# Side-chain swaps in a minibinder against a Flavobacteriaceae LuxR-type protein

The target was an HTH luxR-type domain-containing protein from Flavobacteriaceae.

Target sequence: MHKLQDLILKINSLKENNEYLSYQETLLVFKALKKISVEKVILEKVIRLIYYSKENDEKIKNLSFRESEIFKLIGFGLSSREISNLLSIQETTVSTHRKNIIKKLALSGAGKLNKIAYQHLQSQ

Starting binder: MSEIERELARLEALAKAYLKAIKEYTKKYGPSEEMSEDVRKEYNELWASLEEIYRAIRRLRAQLQ

Here is the predicted structure of the unmutated complex.
Amino acid sequence: MHKLQDLILKINSLKENNEYLSYQETLLVFKALKKISVEKVILEKVIRLIYYSKENDEKIKNLSFRESEIFKLIGFGLSSREISNLLSIQETTVSTHRKNIIKKLALSGAGKLNKIAYQHLQSQ
Amino acid sequence: MSEIERELARLEALAKAYLKAIKEYTKKYGPSEEMSEDVRKEYNELWASLEEIYRAIRRLRAQLQ
């Protein structure tokens, strides 16, 4: 496809000139791709994930010191019992902190907390 | 035992040592909010090292799966 090759050449030109897209510019590119793609549903899901990931990073910075420690330990794969033992607090206190973290991150449930903590560890 | 499995075992042992050090810091100095600035800096360095270790563990575990 001639027009696909032209698009790829322009993207490669940006990299060769050390011109990198910002978060907003990246989002605009994906929105433009959605307009011309037959895979509109898939691209809408990708766009939502990009937006949601950025919002989550900002919310994670607003966790308290204790919430941040617990969030990291969840990302390491520690159980609530292991976390309570490590930090010398009750398991019920860990449960309360997990609920508060879920609320602050506007997550739909506990399964999302584990996934987000895991992903945050790998992004650093 | 493969090279990956040997390295994973080493990193898991190292992670355990860092978790123990973190627990000892909170036992001696209290929660992070109550630590002096100098003590908290050392405490944060333990956490940073632990994070790097767990990232490496996750990458190696992914290679075994």

All structures and binding effects described here were predicted by computation, and none was measured at the bench.

## 1. R59A

In the starting design, our first reference, R59 on binder helix 2 only grazed target Q122. With alanine there, predicted binding was essentially unchanged, and the swap was not kept. A59 made no lasting contact, and binder R58 lost its hydrogen bond to the target's F76 backbone, suggesting neither interaction mattered much.

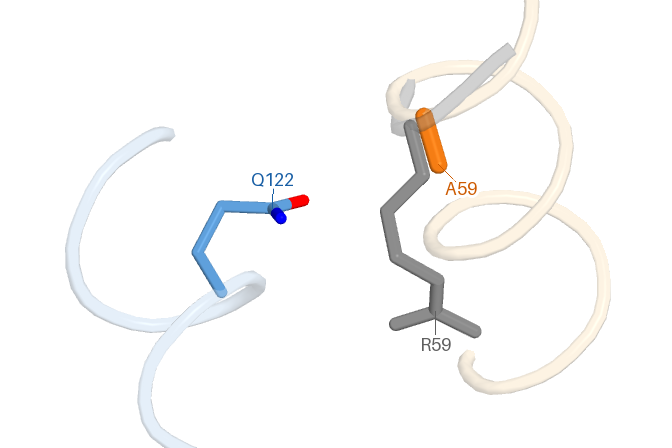
R59A beside target Q122, with the old side chain gray, the new one orange and the target blue. Throughout, dashed lines are the polar contacts of just the one model drawn; the text goes by what most predictions agree on, which may be fewer bonds.

## 2. L19K/R58K

L19, on helix 1, rested against target L86. R58 hydrogen-bonded to the target's Y118 and its G75 and F76 backbone, while packing against Y118, L121 and Q122. Computed binding went down. K19 still reached L86, but K58 kept only the Y118 and L121 packing. Either the lost hydrogen bonds or a charge beside leucine could have been responsible.

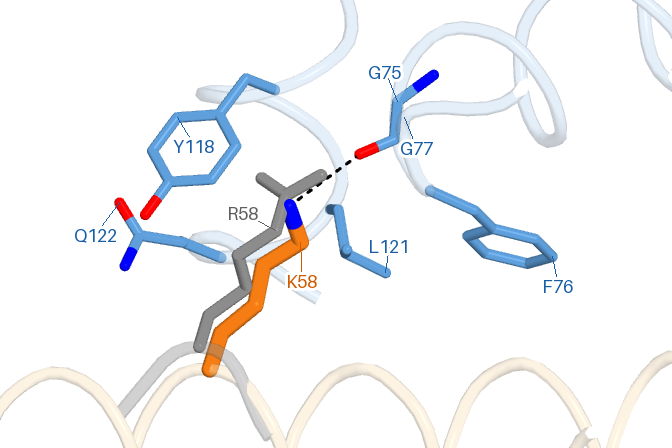
R58K with target G75, F76, Y118, L121 and Q122.

## 3. L50W

L50, midway along helix 2, lay against target F76. Tryptophan was predicted to weaken binding severely. The binder could no longer be placed reliably, perhaps because the indole was too bulky for a space that suited leucine.

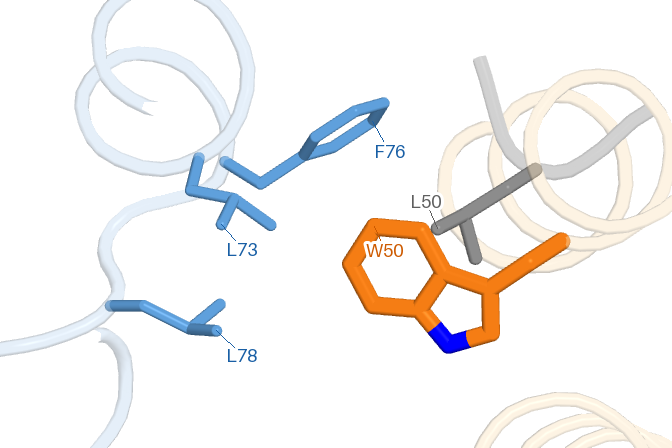
L50W near target L73, F76 and L78.

## 4. L50Y/Y54T

Binder L50 and Y54, a helical turn apart, both touched target F76, and Y54 also met L121. Predicted binding was greatly reduced, and no dependable model of the complex emerged. Crowding at 50 or loss of the ring at 54 were both plausible causes.

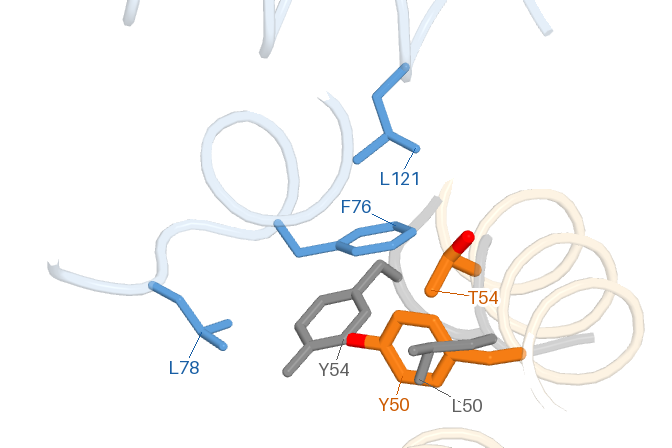
L50Y and Y54T with target F76, L78 and L121.

## 5. E51D

E51, on helix 2, lay across target K72 and F76 and formed a salt bridge with the lysine. Computed binding fell steeply with aspartate, leaving the binder's position uncertain. Since the charge was preserved, glutamate's extra methylene probably supplied necessary reach or packing, though aspartate is also poorer in helices.

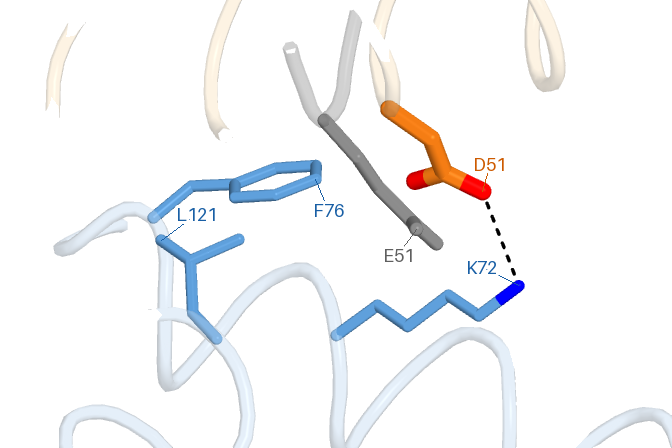
E51D beside target K72, F76 and L121.

## 6. R55V

R55 extended from helix 2 to target L121 and Q124. This swap reduced predicted binding. V55 retained only L121, presumably being too short to span both, and binder R58 lost its bond to the target's F76 backbone.

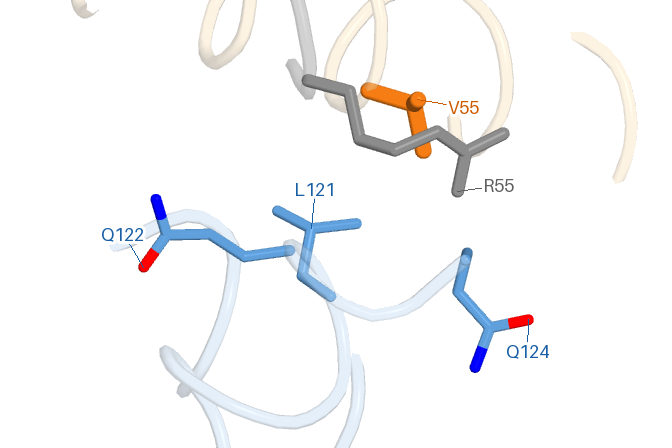
R55V near target L121, Q122 and Q124.

## 7. Y54W

The binder's Y54 ring sat against target F76 and L121. Enlarging it sent computed binding sharply down. There was no trustworthy pose to inspect, but the result suggested that aromatic character alone was insufficient and that shape mattered.

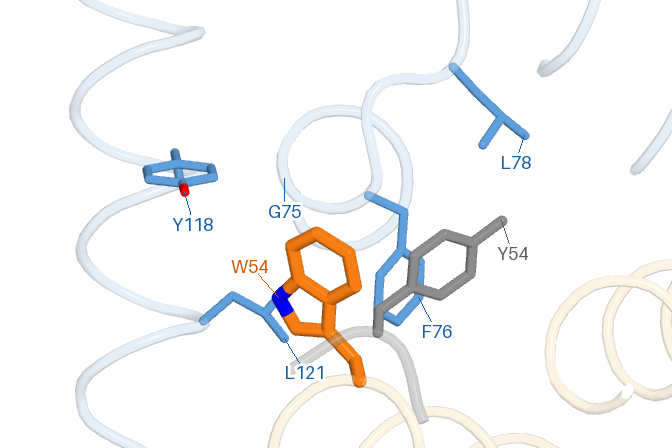
Y54W among target F76, L78, Y118 and L121.

## 8. S32G

S32, in the loop between the binder's helices, brushed target F65 and E69. Predicted binding improved, and this candidate became the reference. G32 only skimmed F65, and binder R58 lost its bond to the target's F76 backbone, so the contacts did not explain the gain. Glycine may have let the loop turn with less strain.

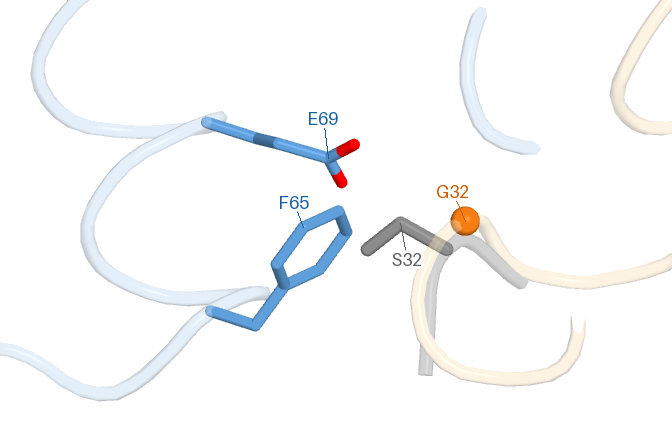
S32G beside target F65 and E69.

## 9. K23I/R58V

K23, on helix 1, hydrogen-bonded to the target's N85 backbone and touched L86. Binder R58 now bonded to the target's G75 backbone and lay along Y118, L121 and Q122. The pair was predicted to weaken binding greatly, with no clear docking arrangement. Neither new side chain could hydrogen-bond, a possible cause, but their effects could not be separated.

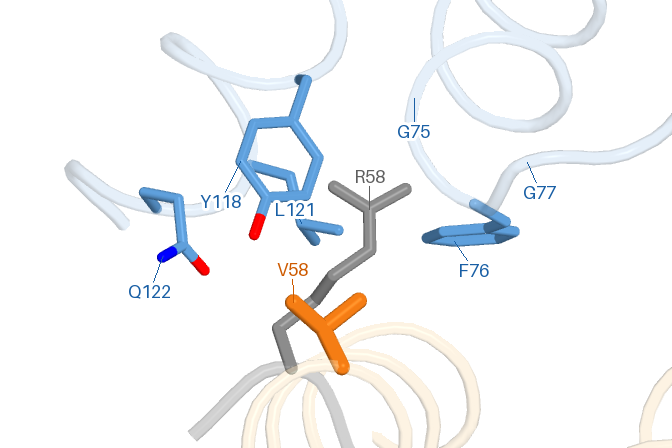
R58V with target G75, Y118, L121 and Q122.

## 10. W47F

W47, on helix 2, covered target E69, K72, L73 and F76. Computed binding held about level with phenylalanine, so the reference kept tryptophan. F47 reached the same residues, suggesting a smaller ring sufficed. Elsewhere, binder I22 gained target L86, and binder T26 met L87 and bonded to the L86 backbone, while binder K23 lost its N85 bond.

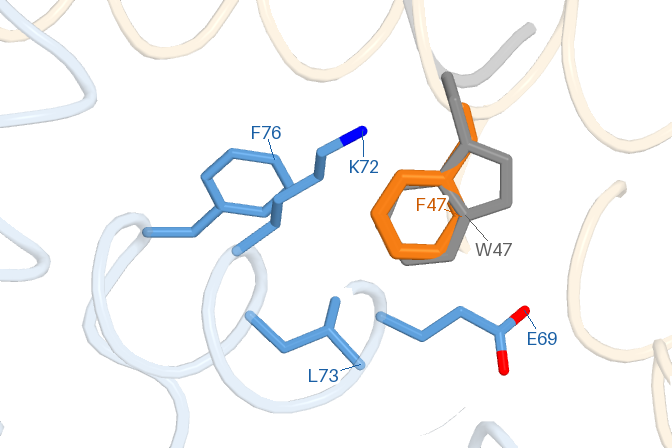
W47F against target E69, K72, L73 and F76.

## 11. L19V

Binder L19 made a hydrophobic contact with target L86. Valine brought a large drop in predicted binding, and the complex could not be modelled with confidence. A shorter, beta-branched side chain may have fallen short of the target or unsettled helix 1.

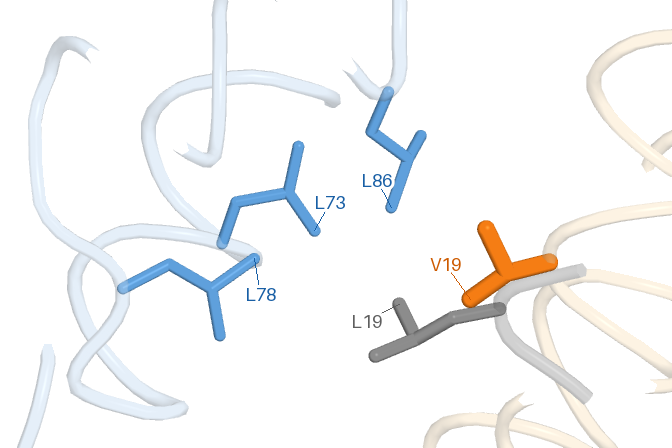
L19V near target L73, L78 and L86.

## 12. E33L

E33, in the binder's loop, leaned on target F65. With leucine, computed binding went far down. The pose shifted, leaving L33 without a stable partner. Binder Y43 lost its hydrogen bond to target E69, and binder K23 left N85 and L86 to approach the like-charged target R66. New contacts, from binder K16 to the N85 backbone and binder L19 to L87, apparently could not compensate.

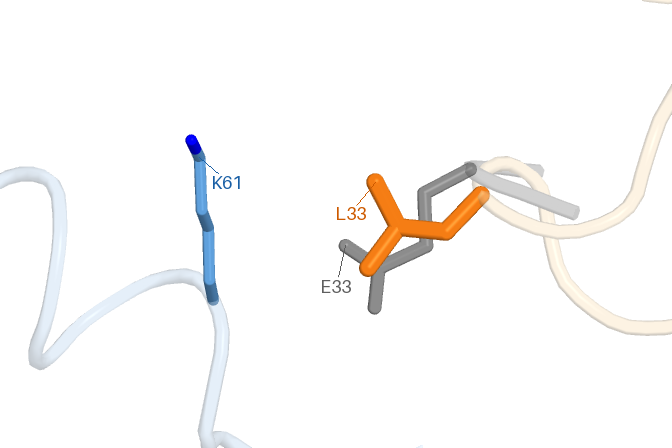
E33L near target K61, with the old binder laid onto the new pose.

## 13. E51Q/R58Q

Binder E51 supplied the salt bridge to target K72, while R58 engaged target G75, Y118, L121 and Q122. Two glutamines greatly reduced predicted binding. Q51 touched F76 and L121 but lost K72. Q58 kept the G75 bond and Y118 contact and bonded to Q122, and binder K23 lost its bond to target N85. The missing salt bridge was a likely contributor, though not tested alone.

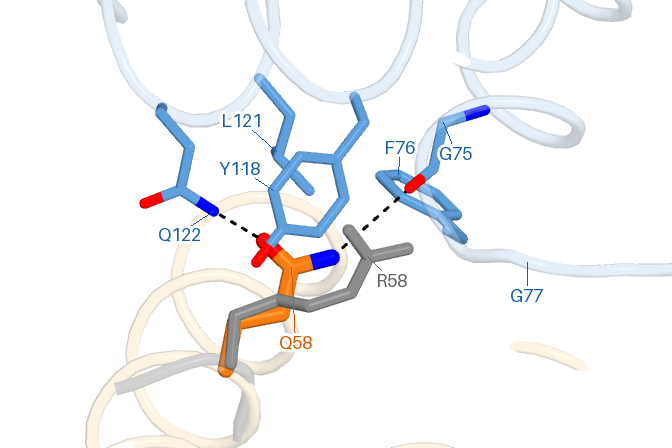
R58Q with target G75, Y118, L121 and Q122.

## 14. P31Y/E51I

Loop residue P31 scarcely reached target R66, whereas E51 engaged target K72 and F76. This candidate was predicted to weaken binding drastically and gave no reliable pose. Isoleucine could not pair with the lysine, but replacing proline might also have disturbed the loop.

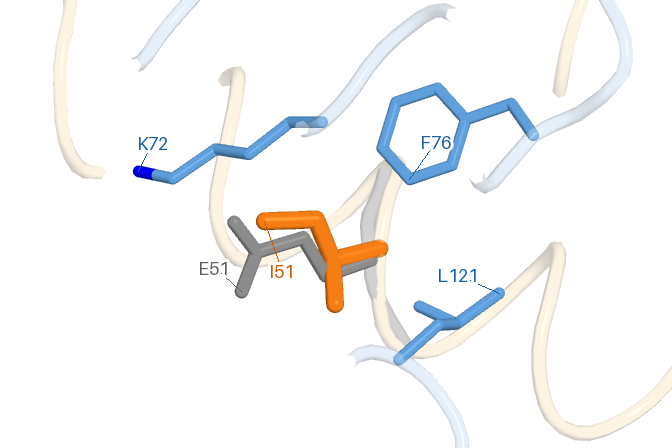
E51I beside target K72, F76 and L121, with the variant laid onto the earlier design's pose.

## 15. R55Q/R59D

Binder R55 contacted target L121 and Q124, while R59 had no regular partner. Computed binding dropped heavily. Neither new residue held the target, and binder K23 lost its bond to target N85. As with valine, losing arginine's reach at 55 probably hurt, and the more negative helix end may have added to the cost.

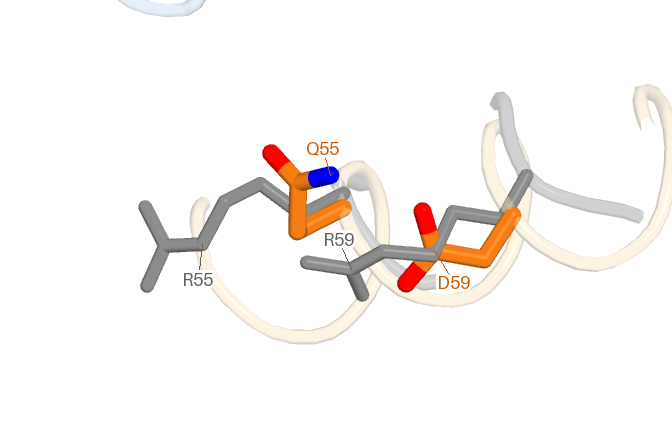
R55Q and R59D, with the old binder laid onto the new pose and no target residue close enough to draw.

## 16. T26V/R58N

T26, on helix 1, made glancing contact with target L86. R58 bonded to the target's G75 backbone and packed against Y118, L121 and Q122. Computed binding went up, and both swaps were kept. V26 settled against target L87 and binder I22 against L86, although binder K23 lost its N85 bond. N58 gave up G75 and L121 but still touched Y118 and Q122, hydrogen-bonding to the latter. The gain could have come from a more hydrophobic face against the leucines, from the compact amide, or from both.

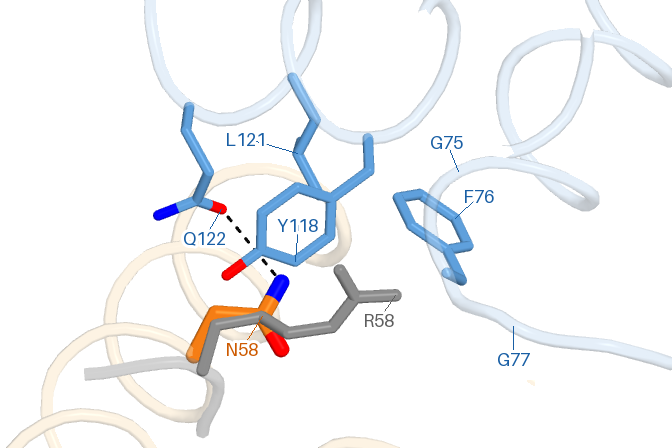
R58N with target G75, Y118, L121 and Q122.

## The best design and what the target wants

The best design carried T26V/S32G/R58N, and its predicted binding was greatly improved over the start.

Final binder: MSEIERELARLEALAKAYLKAIKEYVKKYGPGEEMSEDVRKEYNELWASLEEIYRAINRLRAQLQ

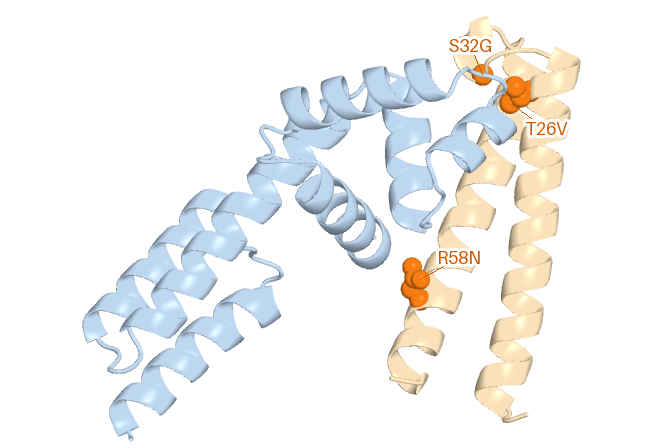
The final complex, with the target pale blue, the binder pale orange and the side chains that differ from the start as orange spheres.

In this confidently modelled interface, binder W47, L50, E51 and Y54 gathered around target F76. The predictions favored tryptophan or phenylalanine at 47, leucine at 50, tyrosine at 54 and a glutamate at 51 to pair with target K72. Farther along helix 2, they favored a long arginine at 55 against target L121 and Q124. Asparagine at 58 suited target Q122, at least alongside V26, but 58 was never changed alone.

On helix 1, the predictions favored hydrophobic L19, I22 and V26 against target L86 and L87. In the loop they favored glycine at 32 and glutamate at 33, which joined binder R40 and Y43 around target F65, while Y43 hydrogen-bonded to target E69.

The changes to avoid, by these predictions, were bulkier rings at 50 or 54, shorter side chains at 19, 51 or 55, leucine at 33, and probably loss of the negative charge at 51.